# Side-chain replacements in a minibinder against DNA polymerase V autoproteolytic subunit

The target is the translesion error-prone DNA polymerase V autoproteolytic subunit.

Target sequence: MTVSAAQPSHASLARPHPAPEPCALPHPHITGRAGISGFPSPAEDYAGRTLDLNERLIKRPAATFFMTVAGDSMEGFGIYEGDTLVVDRSIDARPGHIVVALVEGEVVVKRYEMIGQRPYLSSGNALYPPVAIFDLECQVWGVVRSVIHEYAV

Starting binder sequence: SGKRVEIWMFDEDGEPWVELFIYDKEKDEAETFHVKRKDAEAKLKSRGIDIPITDENSGAVYHV

In silico complex, binder last:
Amino acid sequence: MTVSAAQPSHASLARPHPAPEPCALPHPHITGRAGISGFPSPAEDYAGRTLDLNERLIKRPAATFFMTVAGDSMEGFGIYEGDTLVVDRSIDARPGHIVVALVEGEVVVKRYEMIGQRPYLSSGNALYPPVAIFDLECQVWGVVRSVIHEYAV
Amino acid sequence: SGKRVEIWMFDEDGEPWVELFIYDKEKDEAETFHVKRKDAEAKLKSRGIDIPITDENSGAVYHV
């Protein structure tokens, strides 16, 4: 009937700054190819292109929340334990979206799929087969727009 | 018009509560209210939103 400590809420989640200071940084036209000998200078690219990650990753700040991934079931979609999910609650979920959902009172991160006209939640991993949700309590909380994966340094 | 309203029901300390998430798509503005279930309908009406609160609409999304 109710979901308590497991339910995501605005009070318990990190959110974007509502008016962040602009942080446009160089975005040169290069790739990370090994052995590139003609590597363009950053000064040449600074003249024409910048990137602000807040603008790139946060389309609707008021509806955006950050969540930390627990577990490894979503590695088939490039989502690893400890990653930060950028979750947008303004988007109606559609097949193919990665969603944060409450399924039988538990918060899960899965891909929403339609298989044979029936909805499923999948992990993209053969060890975790798709779960049919037609007969389950399942409510989508938000759609994952991007993942931030940080390496140890 | 142009608002996304979500109703989430939960139990806190043995009492039924509701989280109301009201998002204005045009302005990119959101309001969140945590109220006892018995007060949730009045809270929505105070925001100009006429949606009844029932056990069946937890997790429901309304476009108003």
């Amino acid at each position: 009937m109710t979901v308590s400590a497991a339910q995501p809420s605005h009070a318990s989640l990190a959110r974007p700054h509502p008016a962040p200071e602009p942080c446009a940084l160089p975005h040169p036209h290069i790739t990370g190819r090994a052995g590139i000998s003609g590597f363009p200078s950053p000064a040449e690219d600074y003249a024409g292109r910048t990137l602000d990650l807040n603008e790139r990753l946060i389309k609707r700040p008021a509806a955006t929340f950050f969540m930390t991934v627990a577990g490894d079931s979503m590695e088939g979609f490039g989502i690893y334990e400890g990653d930060t999910l950028v979750v947008d609650r303004s988007i109606d979920a559609r097949p193919g979206h990665i969603v944060v959902a409450l399924v039988e009172g538990e918060v899960v991160v899965k891909r929403y799929e339609m298989i044979g006209q029936r909805p499923y939640l999948s992990s993209g991993n053969a060890l975790y087969p798709p779960v049919a949700i037609f007969d389950l309590e399942c409510q989508v909380w938000g759609v994952v727009r991007s993942v931030i994966h940080e390496y140890a340094v | 018009s142009g608002k996304r309203v979500e109703i989430w029901m939960f139990d806190e300390d043995g009492e039924p509560w509701v989280e109301l998430f009201i998002y204005d798509k045009e302005k990119d503005e959101a309001e969140t209210f945590h109220v006892k279930r018995k007060d949730a309908e009045a809270k929505l009406k105070s925001r100009g939103i006429d949606i009844p609160i029932t056990d069946e609409n937890s997790g429901a999304v309304y476009h108003v």

All structures and binding outcomes described here are computed predictions, not measurements.

## F21→W and K25→Y

In the starting binder, F21 on strand 2 rests against target A63, F65 and R89, while loop residue K25 only grazes target R60. In the presence of F21→W and K25→Y, predicted binding appears greatly enhanced, and this design becomes the incumbent.

W21 keeps target A63 and R89 but loses F65. Y25 lies against target R60 and S90 and hydrogen-bonds to the S90 backbone, as binder R4 now does too. Binder D28 also settles against target A62. Tyrosine plausibly suits a neighboring arginine better than a positively charged lysine does, although the two replacements are not tested separately.

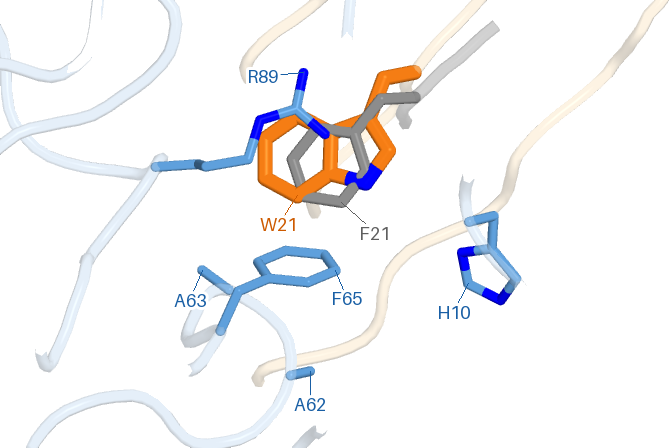
F21→W with target H10, A62, A63, F65 and R89, showing the old side chain in gray, the new one in orange and target residues in blue. Only one of the repeated predictions is pictured each time, with dashes for its possible hydrogen bonds; some don't hold up in repeat predictions, and the text doesn't count them.

## W8→S and S58→N

Binder W8 on strand 1 contacts target Q7, L102, Q139 and W141, and loop residue S58 brushes target Q139. Combining W8→S with S58→N is likely a wash for predicted binding, so the incumbent stays.

S8 hydrogen-bonds to target Q7 and Q139, and N58 just reaches target E137. Binder W21 and T32 pick up target H10. The new polar contacts may offset the loss of the large ring.

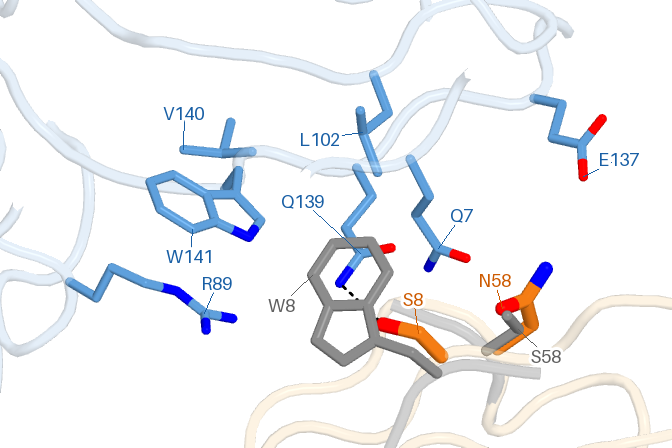
W8→S and S58→N with target Q7, R89, L102, E137, Q139, V140 and W141.

## R4→E, E6→D, E29→P and S58→M

On strand 1, binder R4 bonds to the backbone of target R89 and S90 and forms a salt bridge with target D92, while E6 pairs with target R89. E29 on strand 3 and S58 lightly touch target A62 and Q139, respectively. The model says these replacements severely weaken the interface, and they are dropped.

No reliable bound arrangement emerges. Glutamate at position 4 could repel target D92, and proline could disrupt strand 3, but their effects cannot be separated.

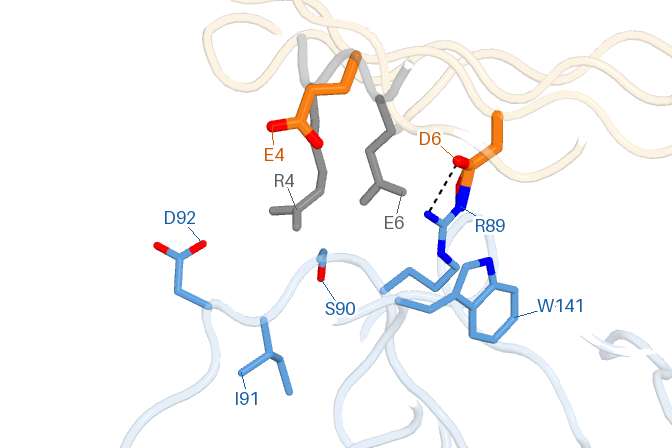
R4→E and E6→D with target R89, S90, I91, D92 and W141.

## W8→S, D11→E, E12→R and S58→N

The replacements at W8 and S58, both beside target Q139, return with changes to strand 1 residues D11 and E12, which have no lasting target contact. With all four present, predicted binding appears unaffected, and the incumbent stands.

S8 again hydrogen-bonds to target Q139, while the other new residues find no steady partner. This suggests that the tryptophan is dispensable when serine takes its place.

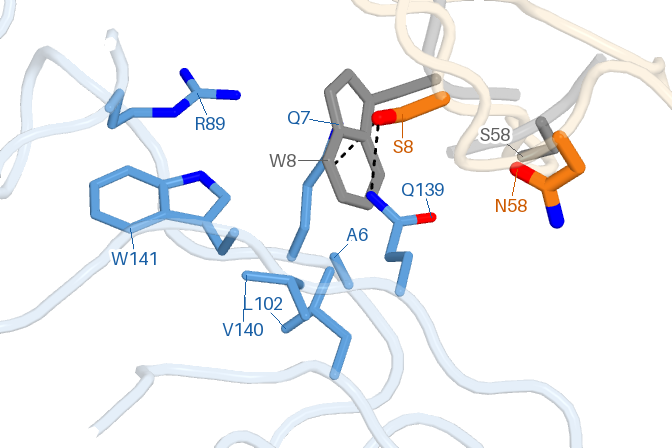
W8→S and S58→N with target A6, Q7, R89, L102, Q139, V140 and W141.

## M9→L and D39→N

Binder M9 on strand 1 skims target A6, and D39 on helix 1 makes no persistent contact. The pair M9→L and D39→N is predicted to be a wash and is not kept. Neither new side chain engages the target, which probably explains the lack of effect.

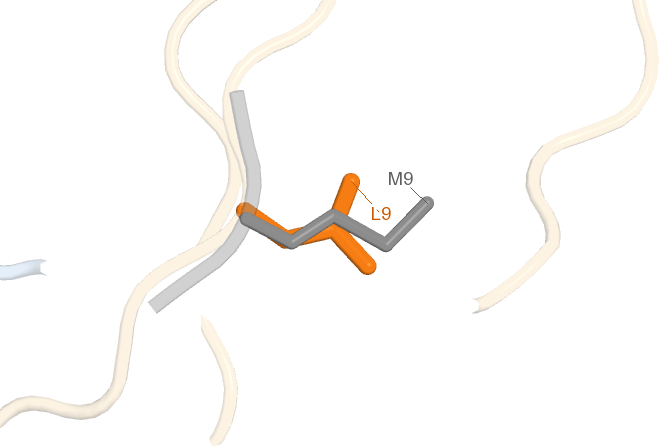
M9→L, with no target residue near enough to draw.

## D11→E and D55→E

These replacements lengthen two acidic binder residues, D11 on strand 1 and D55 in a loop, neither of which holds a target contact. The model says they leave the interface about as strong as before, and the incumbent remains.

E11 just reaches target V3, and E55 target T2. Such glancing contacts seem too slight to matter here.

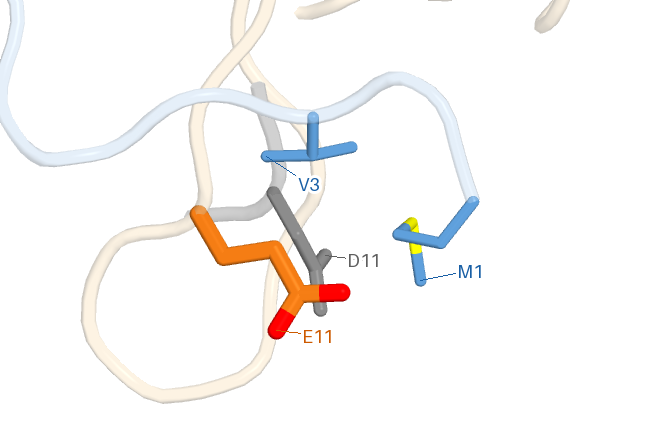
D11→E with target M1 and V3.

## M9→L, D11→E, D55→E and S58→N

This design regroups four earlier replacements. Of the old binder residues, only M9 and S58 approach the target, at its A6 and Q139. In the presence of this combination, predicted binding appears enhanced, and all four pass into the new incumbent.

The new contacts are faint: L9 with target S4 and A5, E11 with target T2, E55 with target M1 and T2, and N58 with target A5, E137 and Q139. Small effects along the target's N-terminus may add up, but the contacts do not clearly explain the gain.

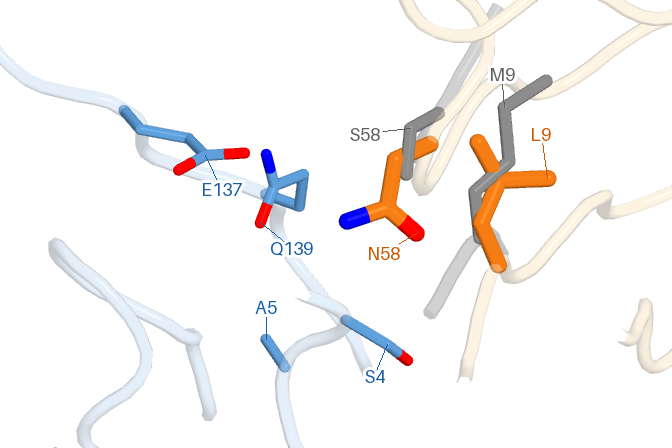
S58→N and M9→L with target S4, A5, E137 and Q139.

## E19→D, D28→E, E29→A and E55→Q

Binder D28 on strand 3 sits against target R60 and A62 and hydrogen-bonds to the A62 backbone. The others make marginal contacts: E19 on strand 2 with target Q7 and S9, E29 with target A62, and E55 with target M1 and T2. The set is likely a major setback for predicted binding and is discarded.

E28 loses the hydrogen bond and, like A29, only grazes target A62. D19 and Q55 have no stable partners. Since D28→E preserves charge, side-chain length may be what matters there, though the other replacements could contribute.

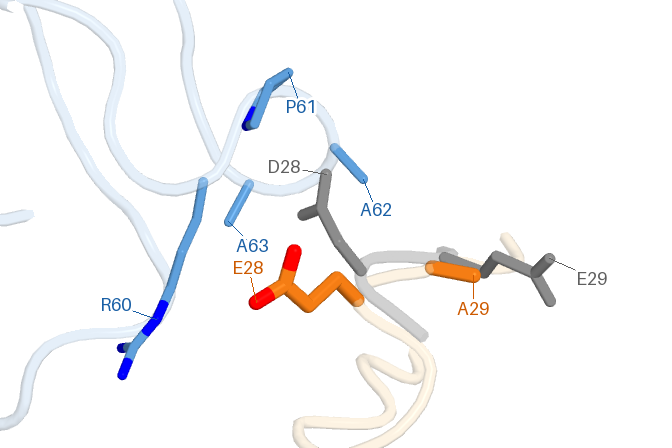
D28→E and E29→A with target R60, P61, A62 and A63.

## L9→Q, E19→D, E29→R and N58→H

All four binder residues are peripheral: L9 lies near target S4 and A5, E19 near target Q7 and S9, E29 near target A62, and N58 near target A5, E137 and Q139. The model says the replacements weaken the interface, so the incumbent holds.

The binder docks differently. R29 forms a salt bridge with target E106 and leans on target V103 and V108, D19 hydrogen-bonds to target S9 and S12, and Q9 and H58 disengage. The new contacts apparently do not make up for leaving the earlier arrangement.

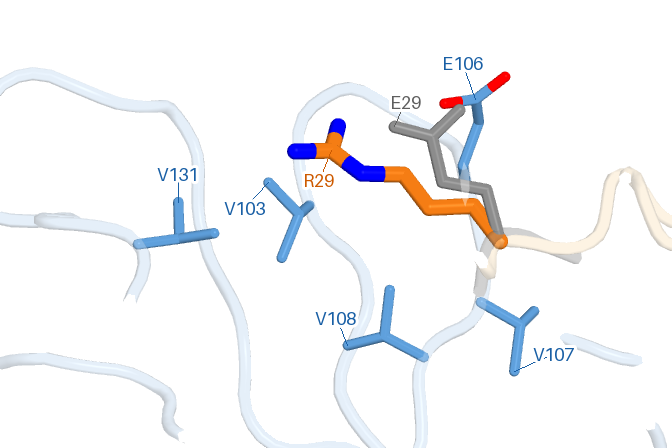
E29→R with target V103, E106, V107, V108 and V131, the old binder superimposed on the new pose.

## E19→F, W21→Q, D28→Y and A30→L

Binder W21 rests on target A63 and R89, and D28 on target R60 and A62. E19 skims target Q7 and S9, and A30 on strand 3 skims target A62. With these replacements, predicted binding appears sharply diminished, and none is kept.

The binder cannot be placed with confidence. Losing the ring at position 21 and the short hydrogen-bond acceptor at position 28 are both plausible causes.

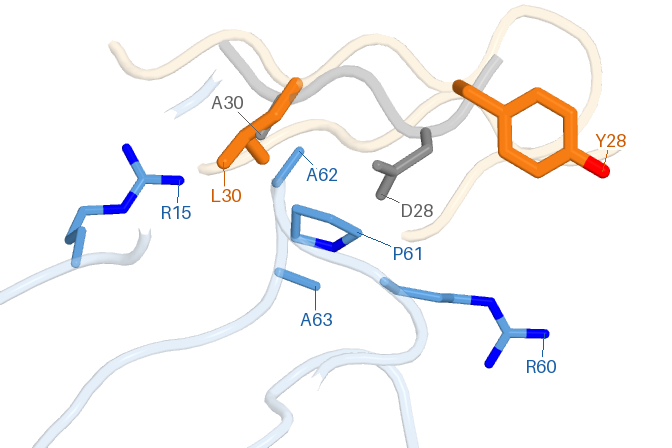
D28→Y and A30→L, superimposed on the incumbent's pose, with target R15, R60, P61, A62 and A63.

## E6→A and D28→N

This design neutralizes two binder acids: E6, which pairs with target R89, and D28, which meets target R60 and A62. It is predicted to be a large setback and is set aside.

Again there is no dependable bound structure. Asparagine is close to aspartate in size, so negative charge near target R60 may matter, but the effect of E6→A cannot be excluded.

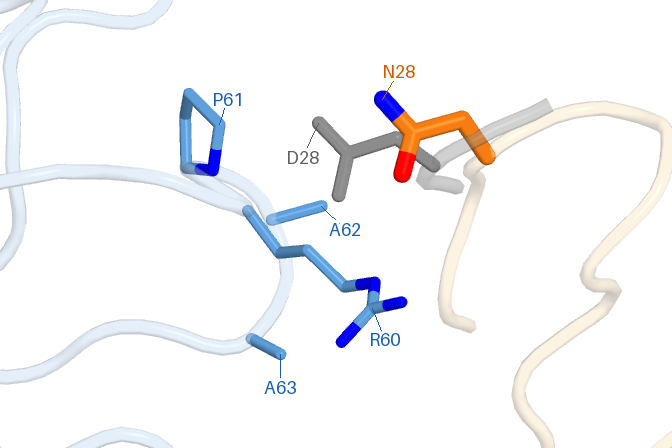
D28→N, superimposed on the incumbent's pose, with target R60, P61, A62 and A63.

## W8→L, E19→N, A30→F and N58→T

Binder W8 covers target Q7, L102, Q139 and W141, while E19, A30 and N58 have light contacts that include target Q7, A62 and Q139, respectively. The model says these replacements greatly weaken the interface, and the incumbent is retained.

L8 only brushes target Q7 and Q139, N19 grazes target Q7, and T58 loses contact. F30 meets target H10 and A62, and binder E6 bonds to target Q139, but R4 loses its bond to target S90 and W21 leaves target A63. Leucine seems to offer neither tryptophan's surface nor serine's hydrogen bond, and the bulky F30 may shift the binder.

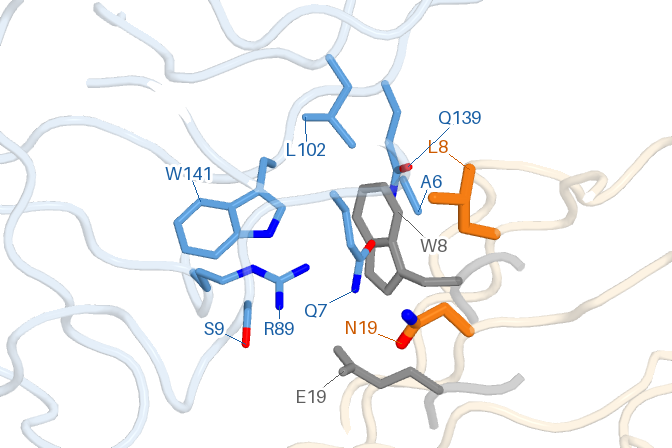
W8→L and E19→N with target A6, Q7, S9, R89, L102, Q139 and W141.

## E6→K, L9→F, A30→S and E55→N

Binder E6 forms a salt bridge with target R89, L9 and E55 skim the target's N-terminus, and A30 skims target A62. In the presence of these replacements, predicted binding appears diminished, and they are not adopted.

K6 bonds to the backbone of target V140 and W141 but puts positive charge beside target R89. S30 bonds to target R15 and A62, F9 grazes target V3, and N55 has no steady partner. Binder R4 trades its backbone bond with target S90 for one with I91, and N58 bonds to target E137. Charge repulsion may outweigh the added hydrogen bonds.

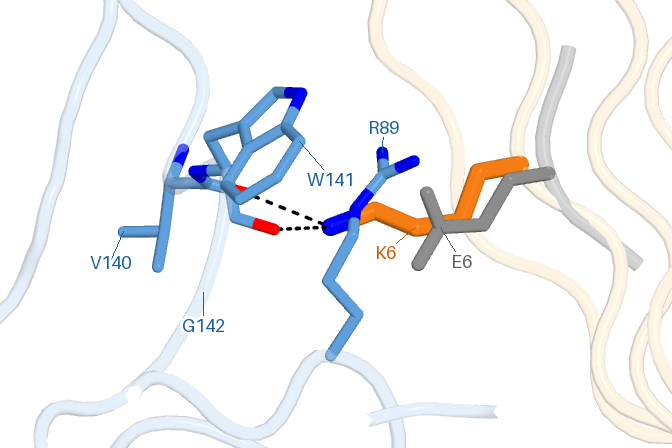
E6→K with target R89, V140, W141 and G142.

## E6→N, W8→S, R37→L and D39→N

Binder E6 pairs with target R89, and W8 contacts target Q7, L102, Q139 and W141. R37 and D39 on helix 1 have no lasting contacts. This set is likely an improvement in predicted binding and becomes the incumbent.

N6 only grazes target R89 and W141, but binder E19 now forms a salt bridge with R89, as it does in the starting design. S8 and N58 both hydrogen-bond to target Q139, while L37 and N39 remain unengaged. Smaller residues on strand 1 may let E19 and N58 settle against the target, although no single replacement can be credited.

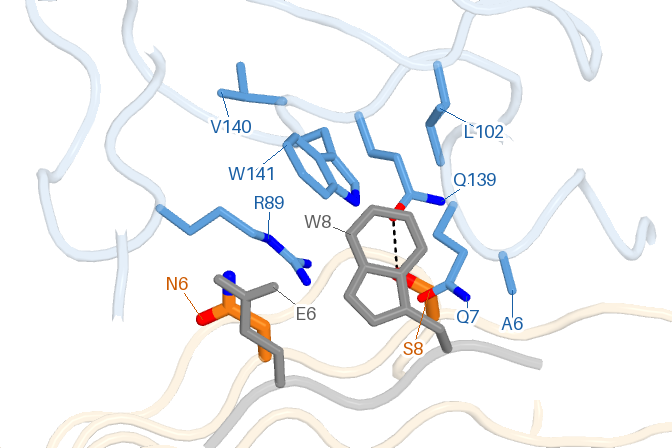
W8→S and E6→N with target A6, Q7, R89, L102, Q139, V140 and W141.

## R4→E, E19→R, Y23→F and E29→N

Binder R4 holds target R89, S90 and D92, and E19 engages target Q7 and R89. Y23 on strand 2 nests among target R60, A62, A63 and S90, while E29 brushes target A62. The model says the replacements weaken the interface drastically, so the incumbent stays.

No trustworthy placement results. The charge reversals probably turn the salt bridges with target D92 and R89 into repulsions, obscuring any effect of Y23→F.

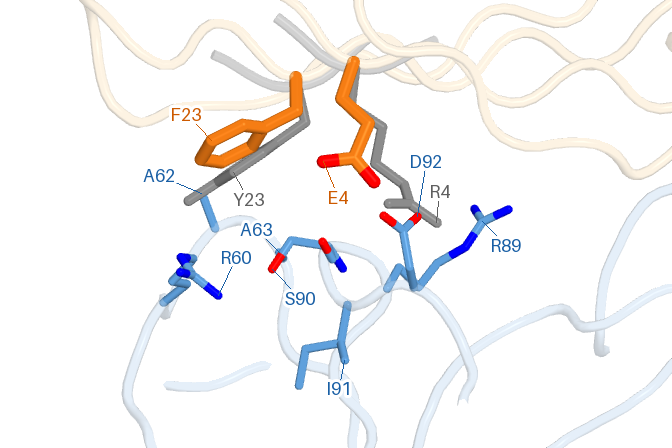
Y23→F and R4→E, superimposed on the incumbent's pose, with target R60, A62, A63, R89, S90, I91 and D92.

## G2→S and V18→A

Neither binder G2, in a loop, nor V18, on strand 2, keeps contact with the target. With G2→S and V18→A, predicted binding appears unaffected, and the incumbent is unchanged. The new residues are equally unengaged, which fits the neutral result.

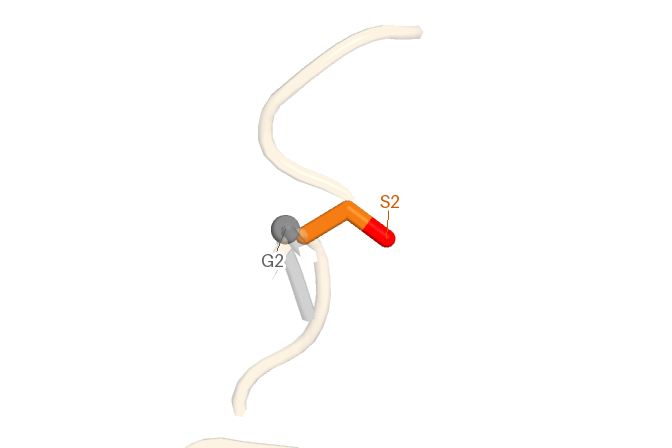
G2→S, with no target residue near enough to draw.

## The final design and what the target favors

The best design carries E6→N, W8→S, M9→L, D11→E, F21→W, K25→Y, R37→L, D39→N, D55→E and S58→N. It is predicted to bind far better than the starting binder, with a confidently modelled interface.

Final binder sequence: SGKRVNISLFEEDGEPWVELWIYDYEKDEAETFHVKLKNAEAKLKSRGIDIPITEENNGAVYHV

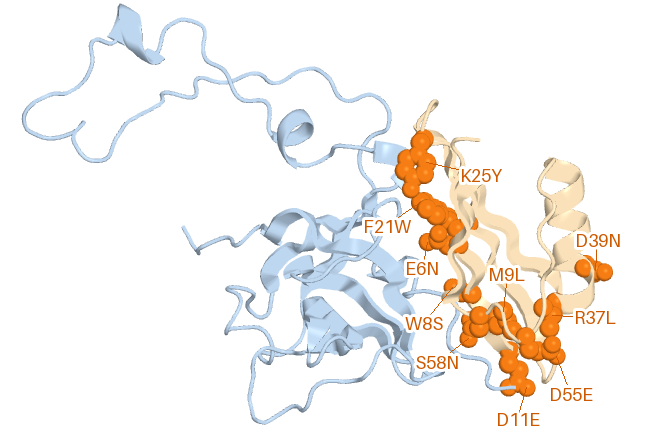
The whole final complex, with the target in pale blue, the binder in pale orange and side chains that differ from the start as orange spheres.

The predictions favor aromatic side chains against target R60–A63 and R89–S90, supplied here by binder W21, Y23 and Y25. Around them, they favor complementary charges: binder R4 facing target D92, which binder H63 also bonds to, the short acid D28 beside target R60 and A62, and an acid such as E19 within reach of target R89. At target Q139, small hydrogen-bonding residues such as binder S8 and N58 can stand in for a large ring.

The predictions disfavor an acid at binder position 4, a positive charge at 6 or 19, and a longer or neutral residue at 28. Designs with leucine at 8, glutamine at 21 or added bulk at 30 also fare poorly. Because each of these changes comes with others, they are best read as likely liabilities to avoid while keeping the aromatic patch and its flanking charges in place.